# Designing a minibinder against an SCP2 domain-containing protein

The target is an SCP2 domain-containing protein from a Gammaproteobacteria bacterium.

Target sequence: MKTEQLAKRSLQLEDSFRYNLLPEEPVTFQFIFDSDDTFHLIANHEQFEFRPGIESPPTLTLWLDKHTTIWRLLEGTLDGMTAFMAGQYRADGNIVLSQLLLYLFQSPQALLAHEIKD

Starting binder sequence: MSKFERLKEKIKQLADALEILSKKLLKKYAEEGLSDEEKEKLERFVNVTDEEVKEFRKSKFDEDNIEEIKKLFKKLWKRLQRFLIIKGLLVDQ

A model of the two together, with the target as the first chain:
């Protein structure tokens, strides 16, 4: 995605950003896709930014099929547990951080709604 | 790696993470001046988390019971999701 498209996505997610889930030190999430260009998210407990290309080294890498999959996960229109079980994405290493990413832009009320469906 | 072994590995990762987070939450709780109501909610959350981790560690899994393994994975996934809700509420107040 190009810088302008990523900036538009950042504005759409800004009001939902749950900065209190993140540490003071920056965390970088790298997104690698089957056939789409890569980009990354850099964030801490004050701010976030989506940037084109690779941040080396990232804190965490996610592999997904296409750009729309990560946007649907972040905005909550694709259920993270269902997508993970179906193999629509993979993450290296830290499962807490990878699950935290999925809820970084979702309201606590939306998260509670998932619990009620239990 | 088989589908079964991959799922089993991910459940182990969840259980290990939840055990660590449960201990960290107890430590933070002991250091904070929480109300009696907040204290009770956190103790209940920690107790349920520890019970679910124990259930995983006692379980013997084979490929013939993959549906029960999937249920346990969903249980632990939701437990981590609840931890994320509590963490945000404790800071966002």
């Amino acid at each position: 995605m190009k810088t302008e498209q990523l900036a538009k996505r950042s504005l759409q997610l800004e009001d939902s950003f749950r900065y209190n889930l993140l540490p003071e030190e920056p965390v970088t999430f790298q997104f690698i896709f089957d056939s789409d260009d890569t980009f990354h998210l850099i964030a801490n407990h004050e701010q976030f930014e989506f940037r084109p290309g690779i941040e080396s080294p990232p804190t965490l890498t996610l592999w997904l099929d296409k750009h729309t999959t990560i946007w649907r996960l972040l905005e909550g229109t694709l259920d993270g547990m269902t997508a993970f079980m179906a193999g629509q994405y993979r993450a290296d290493g830290n499962i807490v951080l990878s699950q935290l990413l999925l809820y970084l832009f979702q309201s606590p009320q939306a998260l509670l709604a998932h619990e009620i469906k239990d | 790696m088989s589908k079964f072994e991959r799922l089993k590995e991910k459940i182990k990762q969840l259980a290990d993470a939840l055990e660590i987070l449960s201990k960290k939450l107890l430590k933070k709780y002991a250091e904070e001046g929480l109300s009696d109501e907040e204290k009770e909610k956190l103790e209940r959350f920690v107790n349920v988390t520890d019970e679910e981790v124990k259930e995983f560690r006692k379980s013997k899994f084979d490929e013939d019971n993959i549906e029960e393994i999937k249920k346990l994975f969903k249980k632990l996934w939701k437990r981590l999701q609840r931890f994320l809700i509590i963490k945000g509420l404790l800071v966002d107040q």

All structures and mutational effects described here come from computer prediction, and none has been measured.

## 1. V91A

The binder's V91, on helix 3, rests against the target's N20. Shortening it to alanine is computed to be favorable, and this mutant becomes the incumbent, the design on which further mutations are made. A91 only grazes N20, while the binder's L89 gains contact with the target's P108. The smaller side chain may let the helix end settle more comfortably.

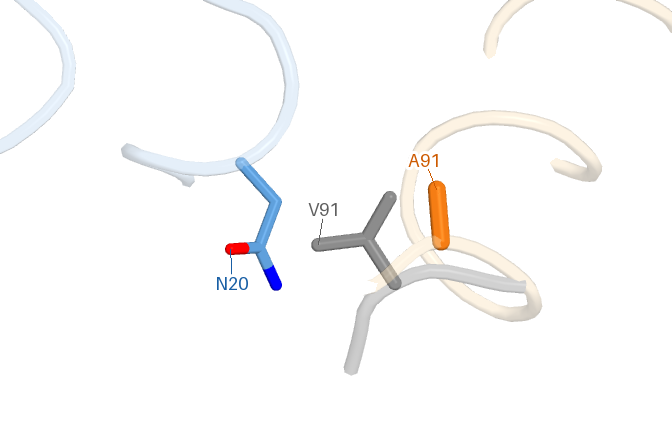
V91A beside the target's N20, with the old side chain gray, the new one orange and target residues blue. Throughout, dashed lines are the polar contacts of just the one model drawn; the text follows the consensus of the predictions, so the two can differ.

## 2. W77L

The binder's W77, on helix 3, lies against the target's G80, M81, F84, Q99 and L102 and makes a backbone hydrogen bond with Q99. Leucine here is computed to be strongly unfavorable. It reaches only M81 and Q99, and the salt bridge from the binder's R82 to the target's E115 also disappears. Leucine is probably too small to replace the broad indole ring.

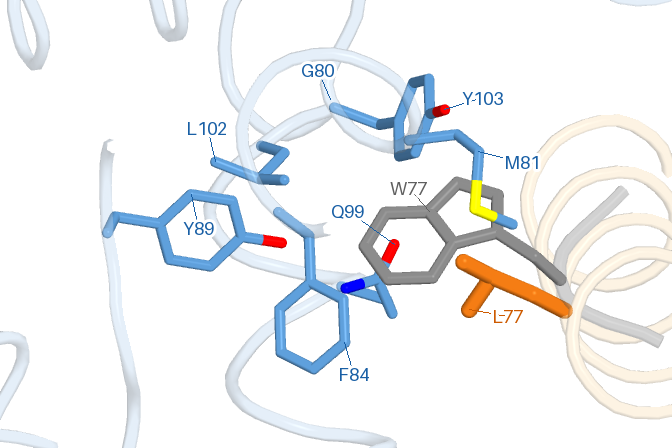
W77L among the target's G80, M81, F84, Q99 and L102.

## 3. K10R and L89A

The binder's K10, on helix 1, touches the target's F84 and hydrogen-bonds to the backbone of target A91, while L89 touches P108. The pair is computed to be neutral, so the incumbent stands. R10 meets F84 and I95 without that hydrogen bond, A89 has no lasting contact, and the binder's K78 gains a salt bridge to the target's D118. Gains and losses may cancel.

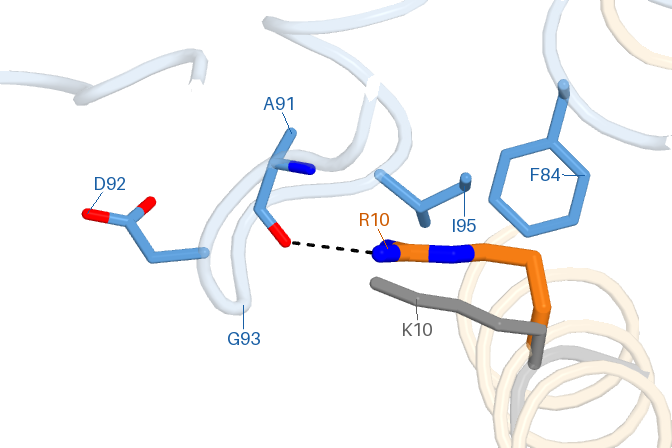
K10R near the target's F84, A91 and I95.

## 4. K70M and K78F

On binder helix 3, K70 leans on the target's M85 and K78 just brushes M81. The computed effect of these two mutations is negligible, and neither is kept. M70 retains M85 and F78 packs against M81, but the binder's W77 loses its backbone hydrogen bond with Q99. Extra hydrophobic surface here seems to bring no net benefit.

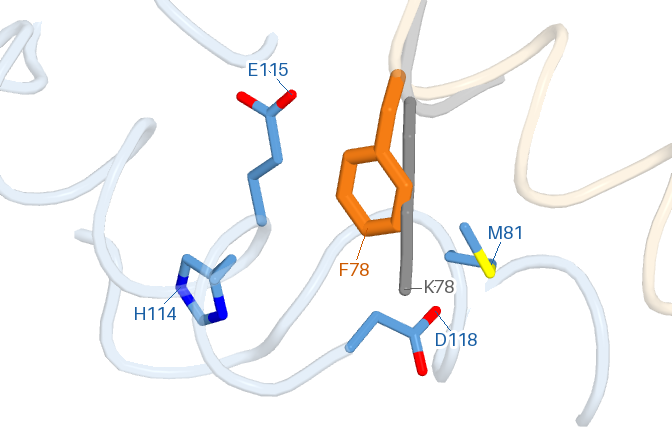
K78F near the target's M81, H114, E115 and D118.

## 5. Q13A, L14F and L89K

The binder's Q13 and L14, on helix 1, both contact the target's I95, and L89 contacts P108. This mutant is computed to be highly unfavorable. The prediction finds no reliable arrangement for the complex, so there are no new contacts to interpret. Reshaping the surface that meets I95 could be responsible, as could the added positive charge.

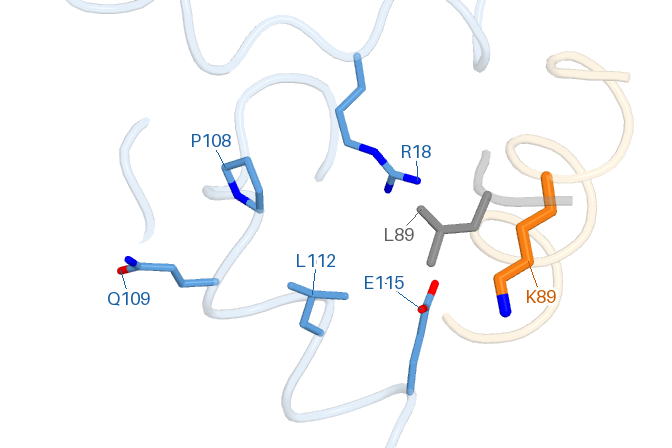
L89K near the target's R18, P108 and L112.

## 6. F73Q

The binder's F73, on helix 3, sits against the target's F84 and M85. Glutamine is computed to be very unfavorable, leaving the binder's placement uncertain. A flexible, polar amide is presumably a poor substitute for an aromatic ring on this nonpolar patch.

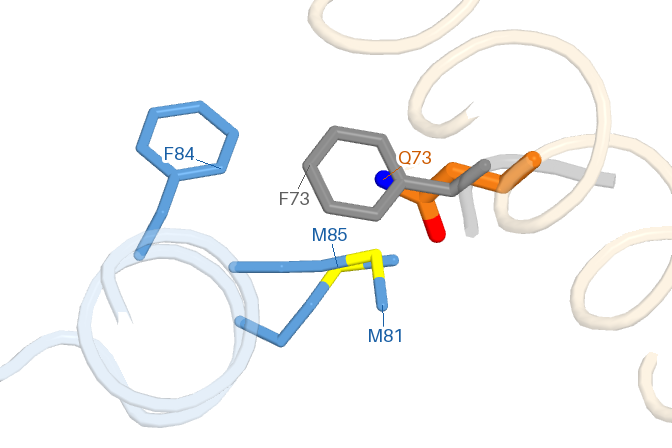
F73Q beside the target's M81, F84 and M85.

## 7. Q13F and W77K

The binder's Q13 touches the target's I95, and W77 fills the site between M81, F84, Q99 and L102. Together the mutations are computed to be severely unfavorable, and no dependable complex emerges. Given the result with leucine, losing the tryptophan is a likely cause, especially with a charge in its place. The contribution of Q13F cannot be separated.

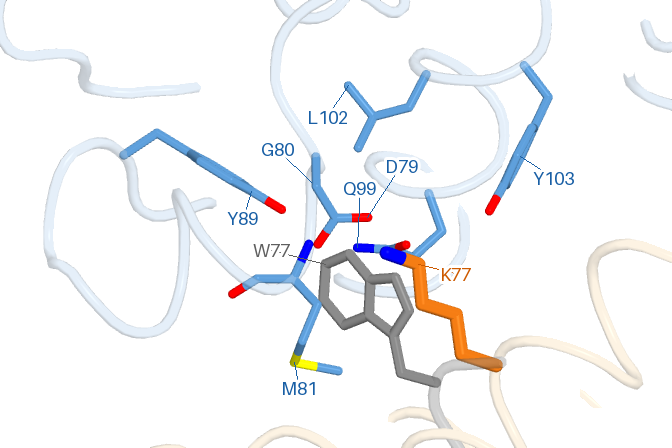
W77K among the target's G80, M81, Q99, L102 and Y103.

## 8. W77F

This mutant keeps an aromatic ring where the binder's W77 meets the target's G80, M81, F84, Q99 and L102. It is computed to be strongly unfavorable, with no trustworthy placement of the binder. Aromaticity alone appears insufficient. All three replacements lack the shape of the indole and its ring NH, which in the starting design is the likely hydrogen-bond partner of the target's Y103.

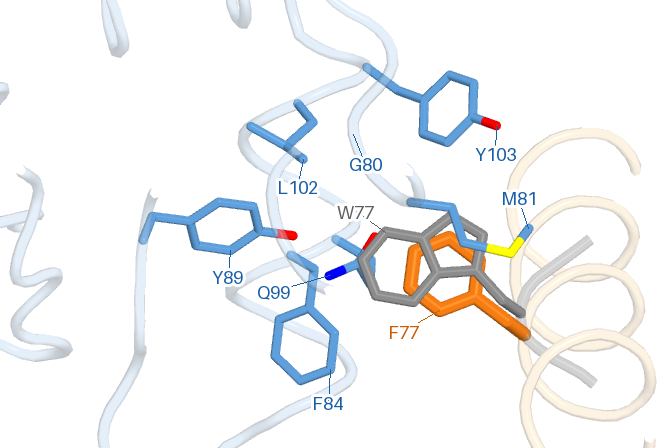
W77F among the target's M81, F84, Q99, L102 and Y103.

## 9. L89E

The binder's L89, near the end of helix 3, touches the target's P108. Glutamate is computed to be favorable, and the incumbent now carries V91A and L89E. E89 has no persistent partner on the target, although the binder's W77 regains its hydrogen bond to Y103. The leucine contact seems dispensable, but the contacts at position 89 do not explain the gain.

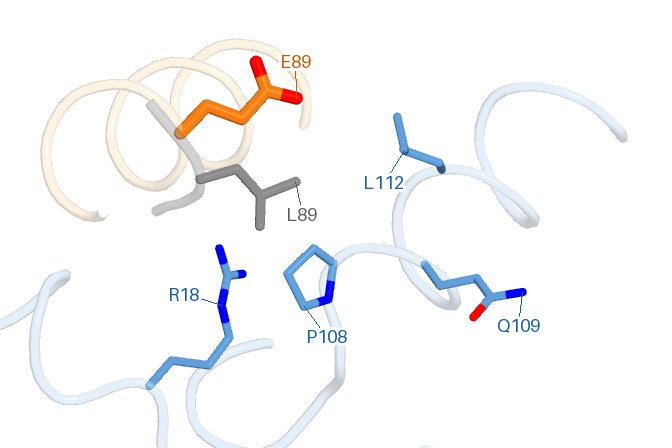
L89E near the target's R18, P108, Q109 and L112.

## 10. Q81I and R82F

On binder helix 3, Q81 lies against the target's Y103 and R82 forms a salt bridge with E115. Making both hydrophobic is computed to be unfavorable, and the mutant is set aside. I81 touches Y103 and L111, and F82 touches E115 but cannot pair with its charge. The binder's W77, L80 and L84 also lose interactions with the target's V96 or Q99. This stretch probably prefers polar side chains, though either mutation could be the cause.

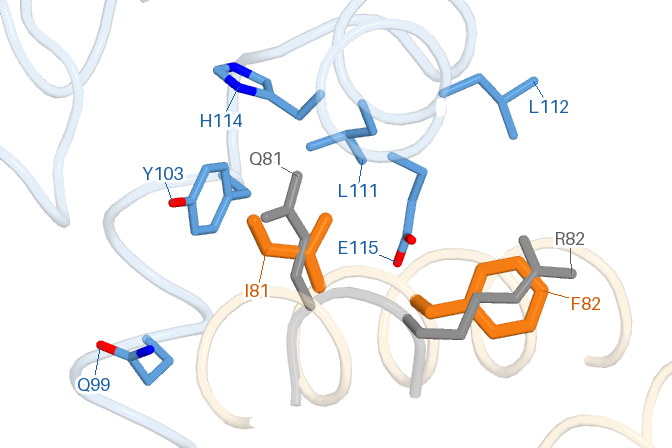
Q81I and R82F near the target's Y103, L111 and E115.

## 11. L14H

The binder's L14, on helix 1, contacts the target's I95. Histidine is computed to be unfavorable, so leucine stays. H14 keeps I95 and adds a hydrogen bond to Q99, while the binder's L7 gains contact with M85. These contacts do not account for the decline, though the new bond may fail to repay the cost of partly burying a polar ring.

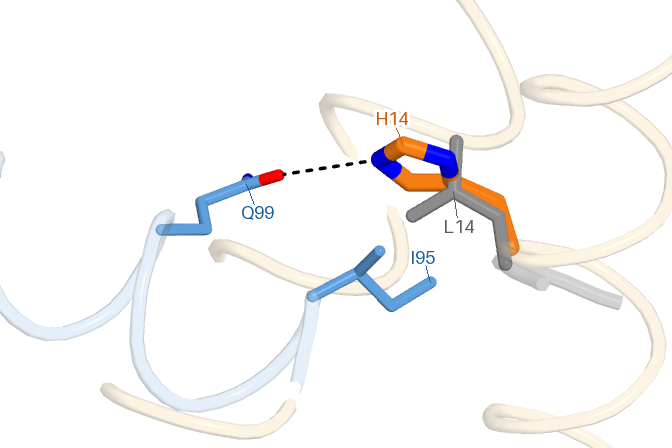
L14H beside the target's I95 and Q99.

## 12. K78Q, L80I and Q81N

On binder helix 3, K78 grazes the target's M81, L80 touches V96 and Q99, and Q81 touches Y103. The combination is computed to be favorable, and all three mutations pass into the incumbent.

Q78 lies along H114 and E115 and hydrogen-bonds to the H114 backbone. I80 keeps only Q99, while the binder's F83 takes up V96. N81 packs against Y103 and L111 and hydrogen-bonds to Q99 and the L111 backbone. The added polar links plausibly secure the helix, but no single mutation can be credited.

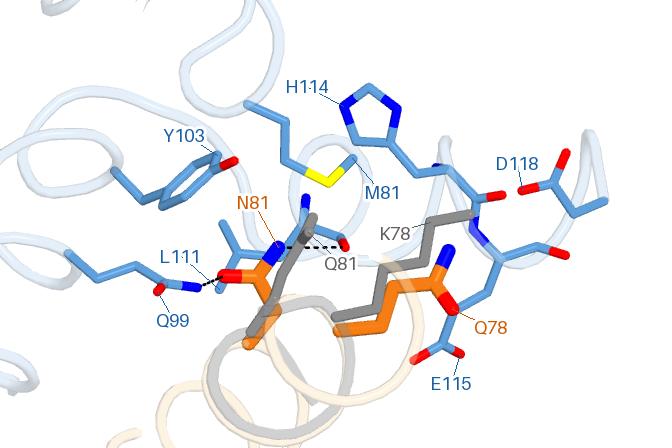
Q81N and K78Q near the target's Q99, Y103, L111, H114 and E115.

## 13. N81D, K87I and G88A

The binder's N81 links the target's Q99 and L111, K87 rests on L21, and G88 makes a backbone hydrogen bond with N20. The triple mutant is computed to be markedly unfavorable. D81 bonds to Q99 and Y103 but loses L111, I87 scarcely reaches L21, and A88 lacks the N20 bond. Aspartate cannot donate a hydrogen bond to a backbone carbonyl as asparagine can, which may matter, as may the methyl group added at 88.

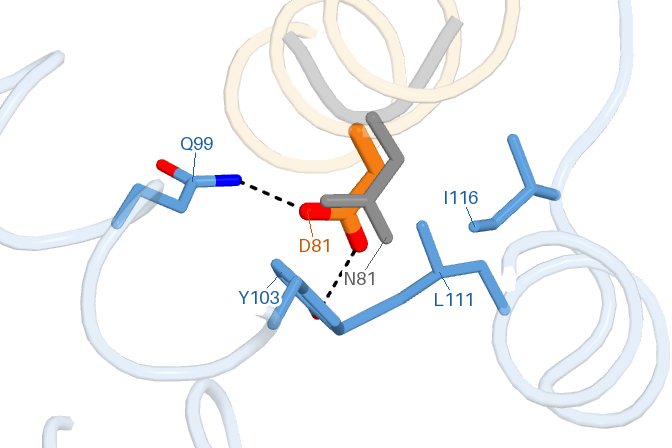
N81D among the target's Q99, Y103 and L111.

## 14. L84Y

The binder's L84, on helix 3, nestles against the target's L100 and L111. Tyrosine is computed to be strongly unfavorable. Y84 keeps L100 and reaches V96, hydrogen-bonding to its backbone, but leaves L111. The binder's N81 also stops packing against L111, and F83 loses V96. The large ring probably displaces its neighbors at a site better suited to a compact aliphatic group.

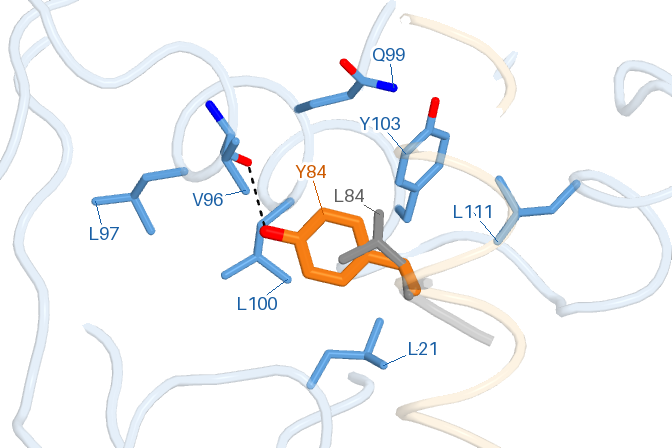
L84Y among the target's V96, L100 and L111.

## 15. L14H and Q78T

In the incumbent, the binder's L14 only skims the target's I95 and Q99, while Q78 touches H114 and E115 and bonds to the H114 backbone. This pair is computed to be favorable and is carried forward.

H14 packs against F84 and I95 and hydrogen-bonds to Q99. T78 keeps only E115, and the binder's K74 picks up H114. L14H alone was unfavorable in mutant 11, so either the intervening changes to helix 3 have made histidine more suitable, or Q78T supplies the gain.

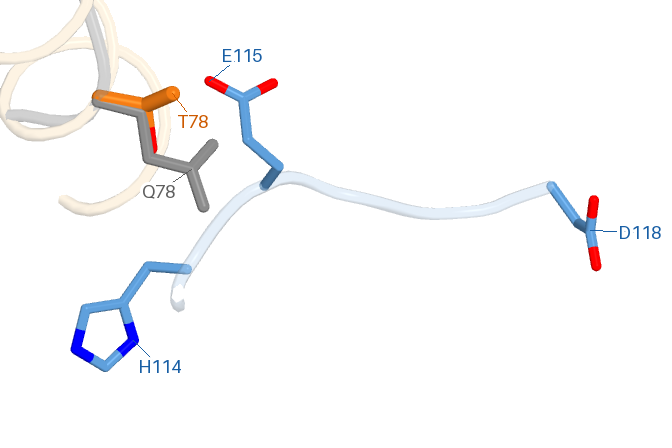
Q78T near the target's H114, E115 and D118.

## 16. I66L

The binder's I66, on helix 3, has no regular contact with the target. Leucine is computed to make essentially no difference, and the incumbent is retained. L66 also stays clear of the target, as expected for a conservative exchange outside the interface.

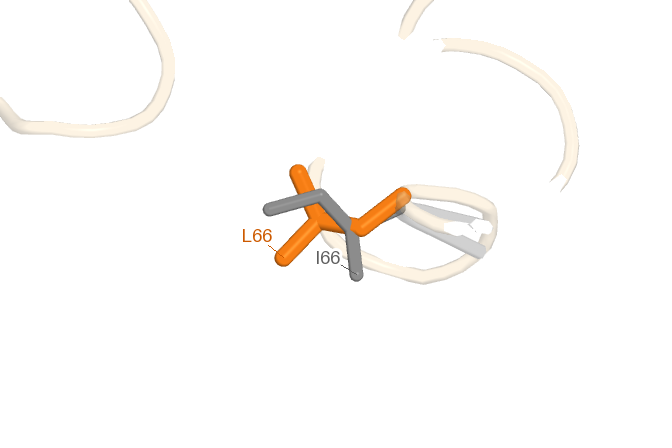
I66L, with no target residue close enough to be drawn.

## 17. A17L, N81A and D92E

The binder's A17, on helix 1, touches the target's I95. N81 hydrogen-bonds to Q99, Y103 and the L111 backbone, and D92 bonds to N20. The computed effect of changing all three is highly unfavorable. L17 adds contact with V96 and E92 keeps the N20 bond, but A81 merely touches Y103. Loss of the asparagine's hydrogen bonds is the likeliest explanation, although crowding by L17 cannot be excluded.

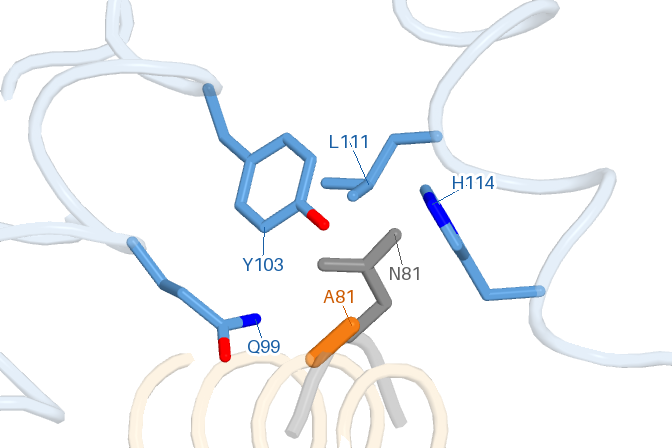
N81A among the target's Q99, Y103 and L111.

## 18. R6F, R44K and L84I

The binder's R6, on helix 1, and R44, on helix 2, make no sustained contact with the target, while L84 meets L100 and L111. The mutant is computed to be about equal to the incumbent and is not adopted. F6 reaches the target's M85 and G87, K44 remains away, and I84 keeps both leucines and adds L21. Position 84 seems to tolerate an aliphatic side chain of similar size, and the extra contacts bring no evident reward.

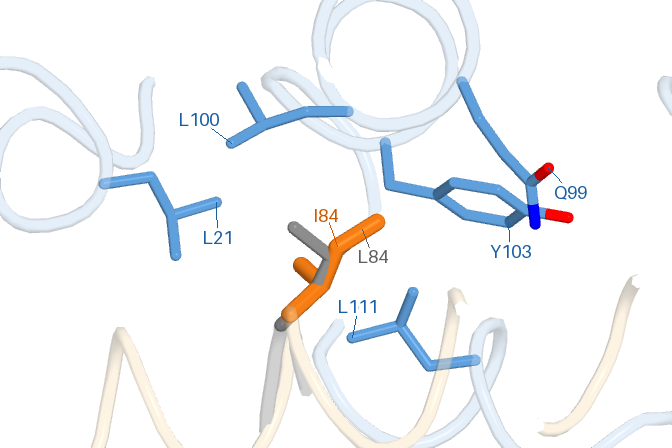
L84I among the target's L21, L100 and L111.

## The resulting design

The best design is mutant 15, which differs from the start by L14H, K78T, L80I, Q81N, L89E and V91A. It is computed to be far more favorable than the starting binder, and its interface is predicted with confidence.

Final binder sequence: MSKFERLKEKIKQHADALEILSKKLLKKYAEEGLSDEEKEKLERFVNVTDEEVKEFRKSKFDEDNIEEIKKLFKKLWTRINRFLIIKGELADQ

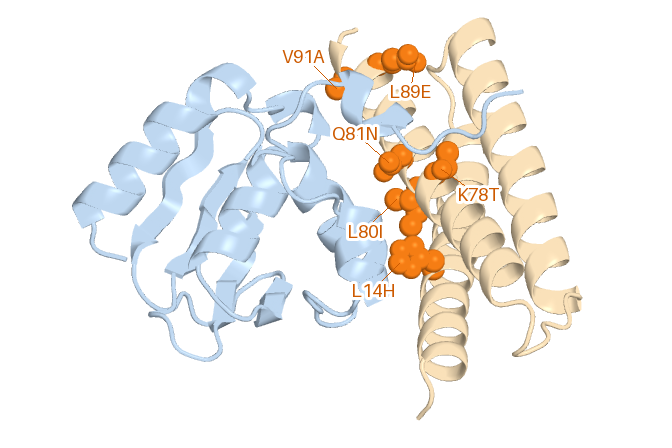
The whole final complex, with the target pale blue, the binder pale orange and side chains that differ from the start as orange spheres.

## What the target wants from a binder

The predictions favor an interface carried by binder helix 3. Its center is tryptophan at 77, packed against the target's G80, M81, F84, Q99, L102 and Y103 and hydrogen-bonded to Q99 and Y103. Beside it, phenylalanine at 73 covers the target's M81, F84 and M85. Leucine, or apparently isoleucine, suits position 84 against L100 and L111.

Polar groups complete the fit. The favored designs have asparagine at binder position 81, linking the target's Q99, Y103 and L111 backbone, and arginine at 82, paired with E115, although neither position was tested alone. Alanine at 91 and glutamate at 89 are each preferred to the larger or more hydrophobic original. Helix 1 supports the interface along the target's F84, M85 and I95, with histidine at 14 favored only in combination with other mutations.

The predictions argue against replacing the binder's W77, making position 73 polar, putting a bulky ring at 84, or removing the amide at 81. Added hydrophobic contacts at the margins, or a new hydrogen bond gained at the expense of existing packing, bring no predicted advantage.